# Fitting a minibinder to archaeal ribosomal protein eS17

The chemical problem at this site on archaeal small ribosomal subunit protein eS17 was its mixed surface: greasy side chains lay among lysine, arginine and glutamate, so a binder had to cover hydrocarbon without stranding charges. All structures and binding effects here came from a predictive model, not from laboratory tests.

Target: MGKVRTRKVKTLAREILETYKDQISVSFEDNKRLVRSVLQGRFSKRLANRVAGYLTSLAKRTLDTQQQAEETKITEEQQSNVS

Starting binder, 94 residues: GKKELKKLKRRLRRKYRRDRRRARRLLRELRRNGYYSESSSEEDRYEIFDLRLNFIYIYEQEEDVEDDYEALRRLLNEIRRLRHELERIIAKHQ

Backbone model:
């Protein structure tokens, strides 16, 4: 049974990412600590955990994108050098 | 009676939606103009973030309070405070 509130999780995660950019890592435990601190008093611990999870996945996607871009650049350089 | 209460709730819902639309517009304006990134202090950045969280919090409560007059009044008061805080910040950076 799907939950409509997935948008809320994404919205909160993106707001936190924008504001706390330099404090976000790929570590779920570190992100969970930050998100709970930021959301305490207004949002549940369960919601904060979900936000931290999504936030961590965003951080990992950024790393994966950087790795893919670097791999593409290396391949292009290798092709150019060999020819 | 029952008809009068329904009428009052409908009026409160209209007022709430109007203030919510205004608050959302003000939040969008702040992000678009970058008021808290270049010409404002770090404290303003976190204050605006806190107001964004409050907006999301208020919006989350809508479904829970739809049929309760006193809850609607509380929700209206909350969105109005938020709107006034946003107007204050925008005016400060004029």
């Amino acid at each position: 049974m799907g939950k409509v509130r997935t948008r809320k999780v994404k919205t909160l995660a993106r707001e936190i990412l924008e504001t706390y950019k330099d404090q976000i890592s790929v570590s779920f435990e570190d992100n969970k600590r930050l998100v709970r601190s930021v959301l305490q008093g207004r949002f549940s611990k369960r919601l904060a955990n979900r936000v931290a999870g999504y936030l961590t996945s965003l951080a990992k996607r950024t790393l994966d994108t950087q790795q893919q871009a670097e791999e593409t650049k290396i391949t292009e350089e290798q092709q150019s050098n060999v020819s | 009676g029952k008809k009068e209460l329904k009428k009052l709730k409908r009026r409160l819902r209209r007022k709430y939606r109007r203030d919510r639309r205004r608050a959302r517009r003000l939040l969008r304006e702040l992000r678009r103009n970058g008021y808290y990134s270049e010409s404002s202090s770090e404290e303003d950045r976190y204050e605006i973030f806190d107001l964004r969280l409050n907006f999301i919090y208020i919006y989350e409560q809508e479904e829970d309070v739809e049929d309760d007059y006193e809850a609607l009044r509380r929700l209206l008061n909350e969105i109005r405070r938020l709107r006034h805080e946003l107007e204050r910040i925008i005016a400060k950076h004029q």

The binder began with its second helix against the target. Its F49 lay on target E15, I16, T19, Y20 and V38, while its L53 and I56 covered target L12, L39, R42 and F43. Each step edited the parent sequence, meaning the best design so far. Edited positions belong to the binder and sit in its second helix unless noted.

## Step 1: D50N+Y57S+E60V

What D50N+Y57S+E60V did to predicted binding was weaken it sharply. No reliable pose emerged. The edits removed charges paired with target R42 and K8, plus a ring resting on target R42 and F43, perhaps too much to lose at once.

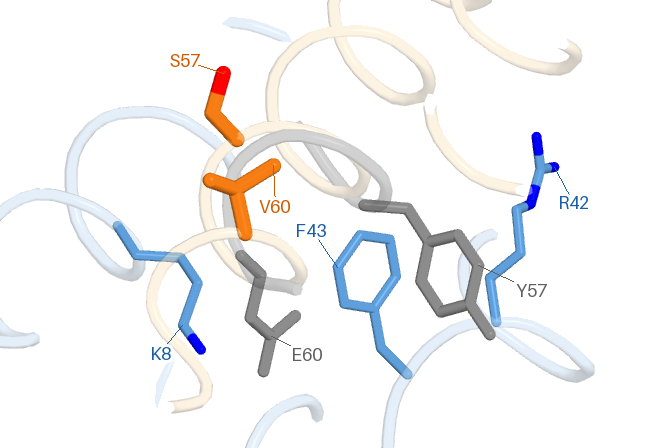
E60V and Y57S overlaid on the earlier pose near target K8, R42 and F43, with old side chains gray, new ones orange and target residues blue. Here and below, any dashes link polar atoms that lie close in one sampled model; the text follows the consensus of the predictions, so the two can differ.

## Step 2: Y46E+Y59L

The binder was altered by Y46E+Y59L, and its modelled grip loosened. Glutamate kept the tyrosine's contact with target Y20 but not T19, and binder D50 lost its hydrogen bond to the backbone of target R42. Position 59 made no lasting contact either way.

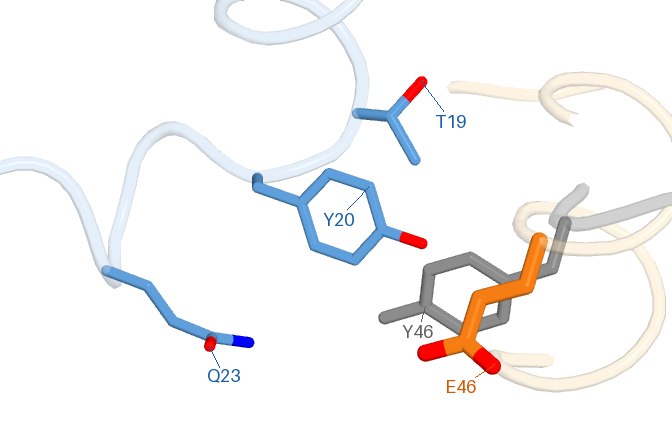
Y46E beside target T19, Y20 and Q23.

## Step 3: Y46T+L53Y+E60Q

Consider Y46T+L53Y+E60Q, which greatly worsened predicted binding. The model could not place the binder confidently. Tyrosine may have been too bulky for leucine's spot against target L39 and R42, though the other edits also removed a ring and a charge from the interface.

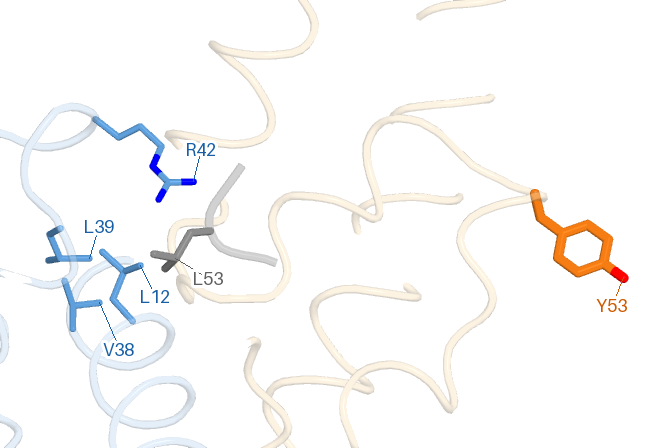
L53Y overlaid on the earlier pose near target L12, V38, L39 and R42.

## Step 4: G1S+N54D+E60V

When G1S+N54D+E60V went ahead, the parent sequence remained by far the better predicted binder. The pose was uncertain. The terminal G1 had been off the interface, N54 had hydrogen-bonded to target R42, and E60 had paired with target K8, possibly the costliest loss.

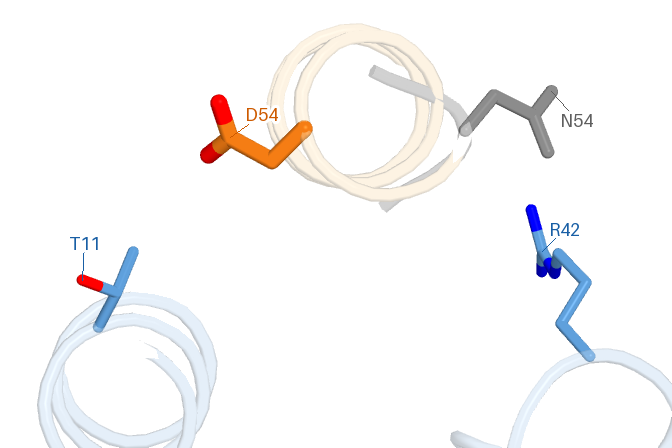
N54D overlaid on the earlier pose near target T11 and R42.

## Step 5: E42Q+Y46E+L53V

With E42Q+Y46E+L53V in place, predicted binding rose. Though smaller than leucine, V53 added target L12 and F43 to L39 and R42, perhaps by letting the helix sit closer. Binder Q42 gained a hydrogen bond to the backbone of target T19, and E46 touched only target Y20. All three edits were carried forward, their separate contributions unknown.

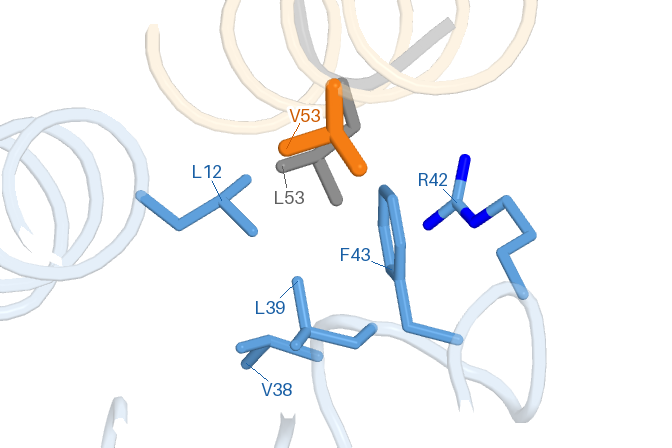
L53V among target L12, V38, L39, R42 and F43.

## Step 6: E46S+F49M+V53E

E46S+F49M+V53E weakened computed binding severely. No dependable pose remained. Putting a carboxylate against target L12, L39 and F43 was probably costly, and flexible methionine may have replaced F49's broad ring poorly.

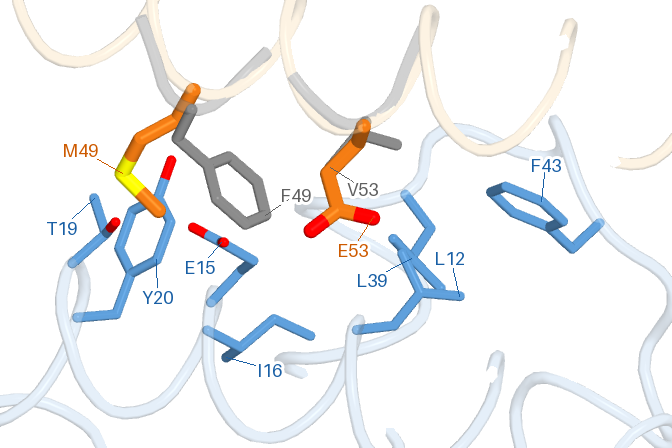
V53E and F49M overlaid on the earlier pose near target L12, I16, Y20, L39 and F43.

## Step 7: E46M+V53G+E63D

After E46M+V53G+E63D, the predicted grip was far looser. The binder had no settled placement. Glycine removed the side chain covering target L12, L39 and F43 and tends to destabilize helices, making it a likelier cause than the peripheral edits.

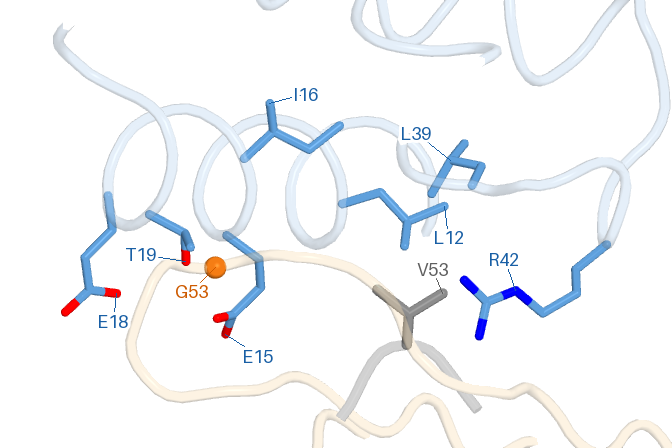
V53G overlaid on the earlier pose near target L12, L39 and R42.

## Step 8: R45Q+V53A+I56V

R45Q+V53A+I56V made expected binding much worse. The pose was unreliable. Binder R45 had only grazed target T19, but V53 and I56 had both covered target L12 and F43, so trimming them plausibly left that patch underfilled.

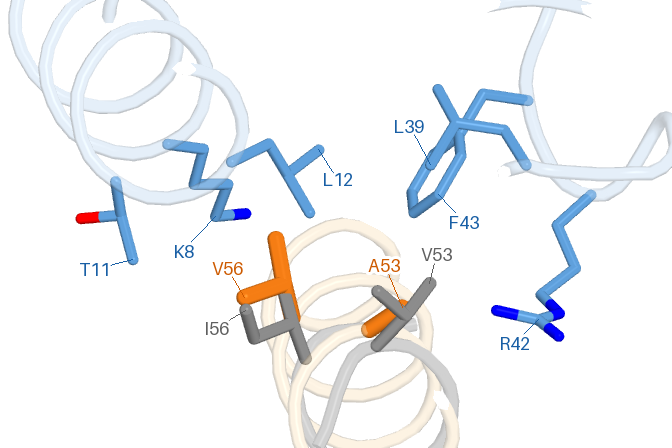
I56V and V53A near target K8, L12, L39 and F43.

## Step 9: I56T+E63R

Against I56T+E63R, the parent sequence was the better predicted binder. Smaller and more polar than isoleucine, T56 kept target F43 but lost K8 and L12. Position 63 stayed out of contact, while R31 in the binder's first helix lost its salt bridge to target E18.

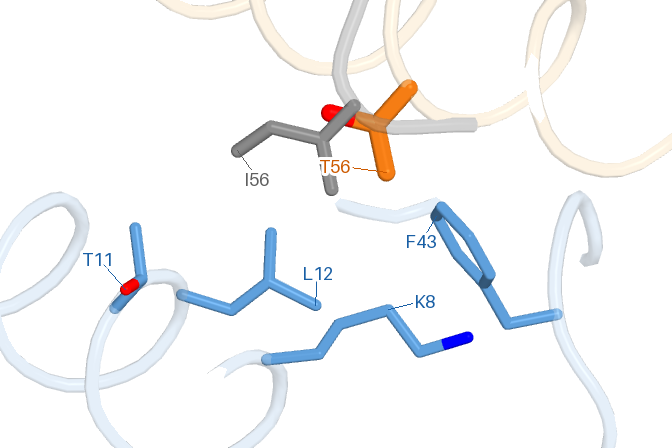
I56T near target K8, T11, L12 and F43.

## Step 10: V53A+N54D

With V53A+N54D, modelled binding fell steeply. Alanine reached only target R42, giving up L12, L39 and F43. D54 turned a hydrogen bond with target R42 into a salt bridge, which apparently could not repay the lost hydrophobic contact.

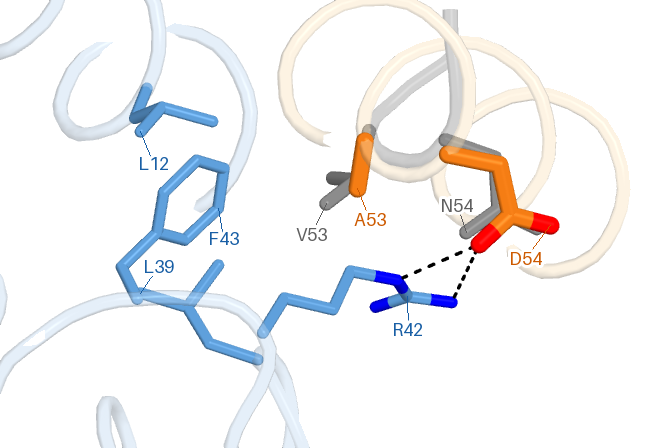
V53A and N54D near target L12, L39, R42 and F43.

## Step 11: D50N+R52K+Y57S

What D50N+R52K+Y57S did to predicted binding was strengthen it. N50 traded a salt bridge for hydrogen bonds to target R42, including its backbone. K52 kept the salt bridge to target E15 and also lay against it, while S57 retained target F43 but no longer rested on R42. Binder E38 also paired with target K21.

The edits were carried forward. Two had appeared in step 1, so their effect evidently depended on the surrounding sequence.

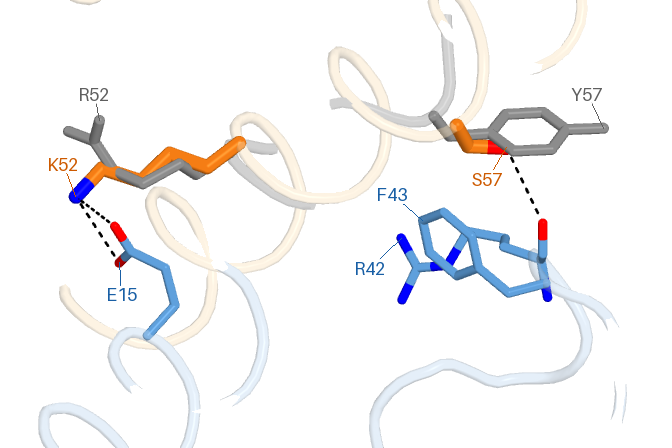
Y57S and R52K near target E15, R42 and F43.

## Step 12: E46V+E62A+L86V

The binder was altered by E46V+E62A+L86V, and its computed grip stayed about the same. Valine touched target Y20 as glutamate had, suggesting that no charge was needed there. Position 62 and third-helix position 86 stayed off the target.

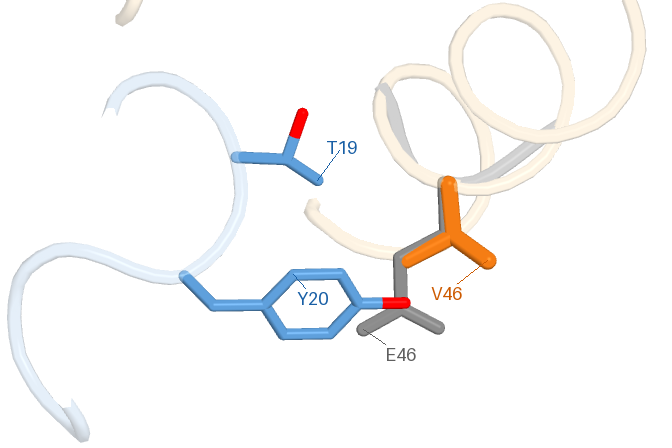
E46V beside target T19 and Y20.

## Step 13: E46D+F49R+E60I

Consider E46D+F49R+E60I, which drastically worsened predicted binding. The binder shifted pose: R49 kept only target Y20, D46 lost contact, and I60 moved from target K8 to L39, R42 and F43. Arginine was probably a poor match for the hydrocarbon of target I16 and V38.

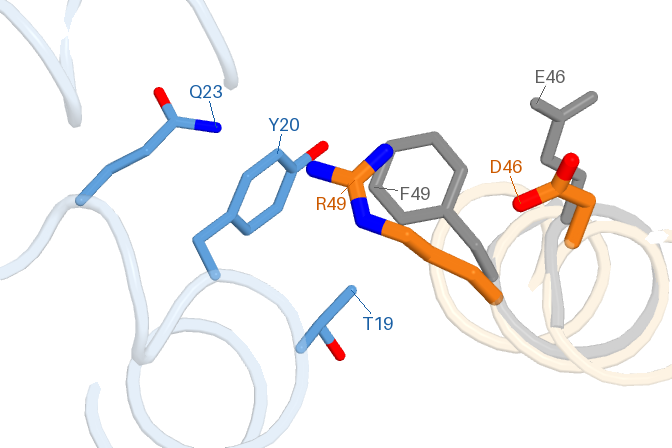
F49R and E46D near target T19, Y20 and Q23, with the old binder overlaid on the new pose.

## Step 14: Y59L+E60V

Once Y59L+E60V went ahead, the parent sequence was outperformed in the predictions. L59 settled against target K8, whose long stem offers hydrocarbon, and V60 lay on target K8, F43 and L47. The salt bridge from position 60 vanished, but binder E63 paired with target K8 and binder D64 with target R5. Binder E38 let go of target K21.

Both edits were carried forward. Each had appeared in losing combinations, and the replacement salt bridges may help explain the difference.

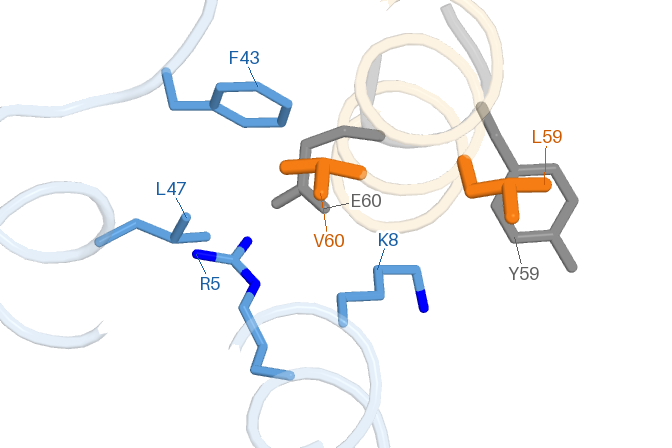
E60V and Y59L near target R5, K8, F43 and L47.

## Step 15: R24K+L86V

With R24K+L86V in place, predicted binding stayed roughly level. These conservative edits, in the first and third helices, made no sustained target contact before or after.

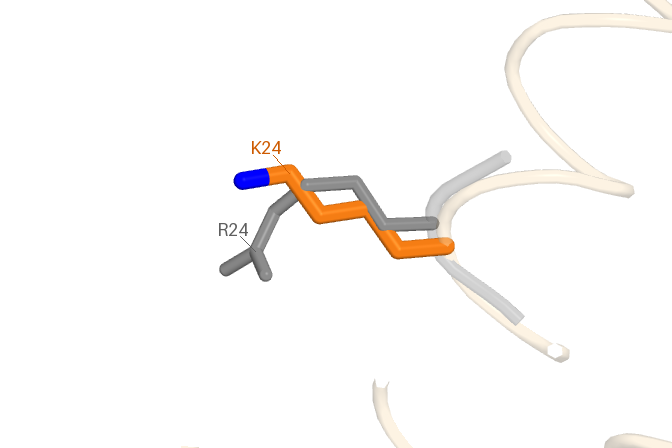
R24K, with no target residue near enough to draw.

## Step 16: N50W+I56Q+L59D

N50W+I56Q+L59D weakened modelled binding greatly. W50 exchanged the hydrogen bond to target R42 for contact with target Q40. Q56 kept target L12 but lost K8, T11 and F43, and binder V53 slipped off target L12 and R42. New salt bridges, from D59 to target K8 and binder E38 to target K21, seemingly could not compensate.

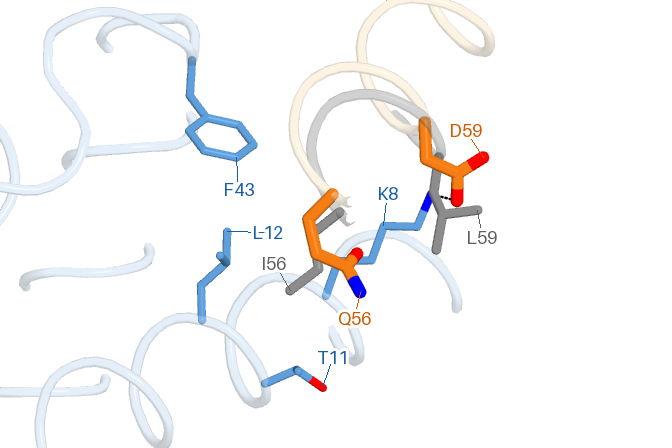
I56Q and L59D near target K8, T11, L12 and F43.

## Step 17: Y36R+S57I+L59R

Y36R+S57I+L59R left the predicted grip much looser. R36, in a binder loop, gained a salt bridge to target E18, but R59 put positive charge beside target K8. I57 lay on target R42 and F43 without serine's hydrogen bond to the R42 backbone. Binder I56 and V60 both lost target F43, suggesting that repulsion or crowding had disturbed the fit.

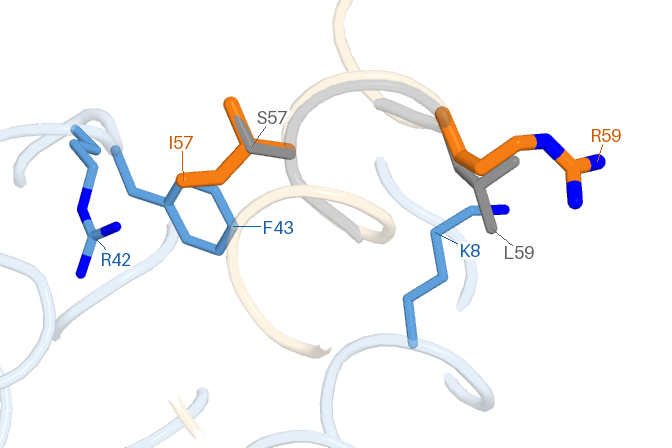
S57I and L59R near target K8, R42 and F43.

## Step 18: R45H+V53A+S57H

R45H+V53A+S57H made expected binding far worse. No trustworthy pose was found. Alanine again shortened the central valine, while the histidines replaced residues that had hydrogen-bonded to the target backbone at E18 and R42.

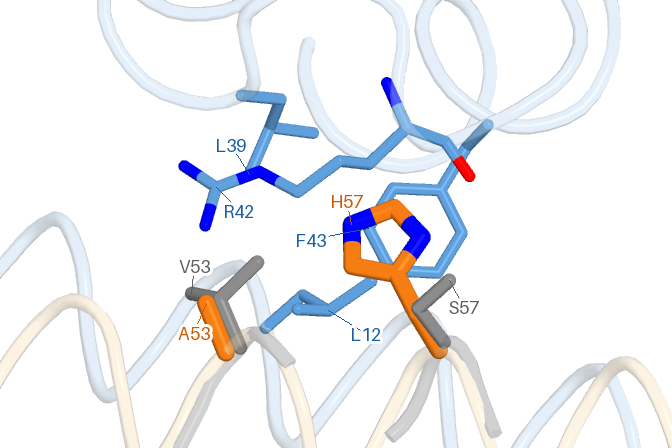
V53A and S57H overlaid on the earlier pose near target L12, L39, R42 and F43.

## Step 19: N54D+H93N

With N54D+H93N, the parent sequence was roughly matched as a predicted binder. D54 again formed a salt bridge to target R42 in place of a hydrogen bond, and third-helix position 93 stayed clear. This pointed toward V53A as the problem in step 10, although the background differed.

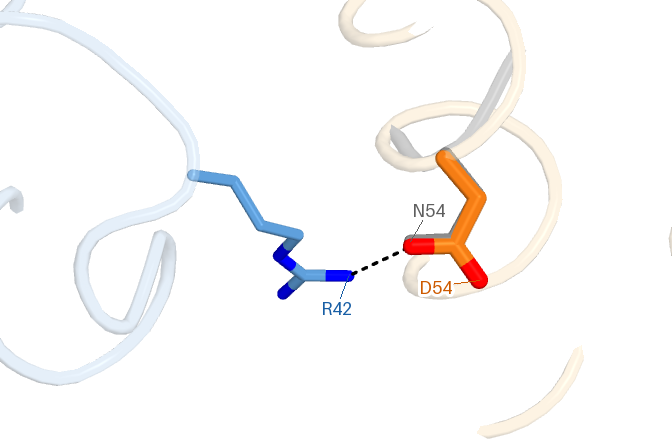
N54D beside target R42.

## What the target wants

The best design came from step 14, carrying E42Q+Y46E+D50N+R52K+L53V+Y57S+Y59L+E60V. It had a confidently modelled interface and was predicted to bind far better than the start.

Final binder: GKKELKKLKRRLRRKYRRDRRRARRLLRELRRNGYYSESSSQEDREEIFNLKVNFISILVQEEDVEDDYEALRRLLNEIRRLRHELERIIAKHQ

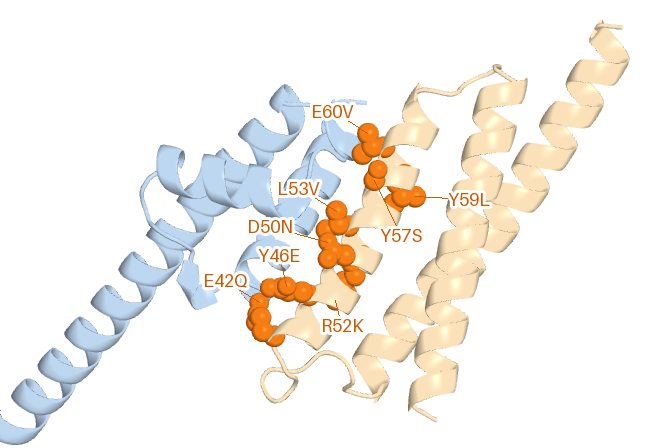
The final complex, with the target pale blue, the binder pale orange and side chains differing from the start as orange spheres.

The predictions favored a hydrophobic stripe along the binder's second helix: aromatic F49 over target I16, Y20 and V38; compact V53 and larger I56 over target L12 and F43; and L59 and V60 against target K8, with V60 reaching F43 and L47.

Around it, they favored polar partners: binder N50, N54 and S57 for target R42, binder K52 for target E15, binder Q42 and R45 for the target backbone at T19 and E18, and binder E63 and D64 for target R5 and K8. Position 46 tolerated glutamate or valine, and position 54 asparagine or aspartate.

They disfavored combinations that replaced F49, shrank V53 or I56, put polar groups at those positions, or brought positive charge near target K8. Extra salt bridges did not rescue designs that had lost hydrophobic contact. Since edits always came in groups, these single-position preferences remain inferences.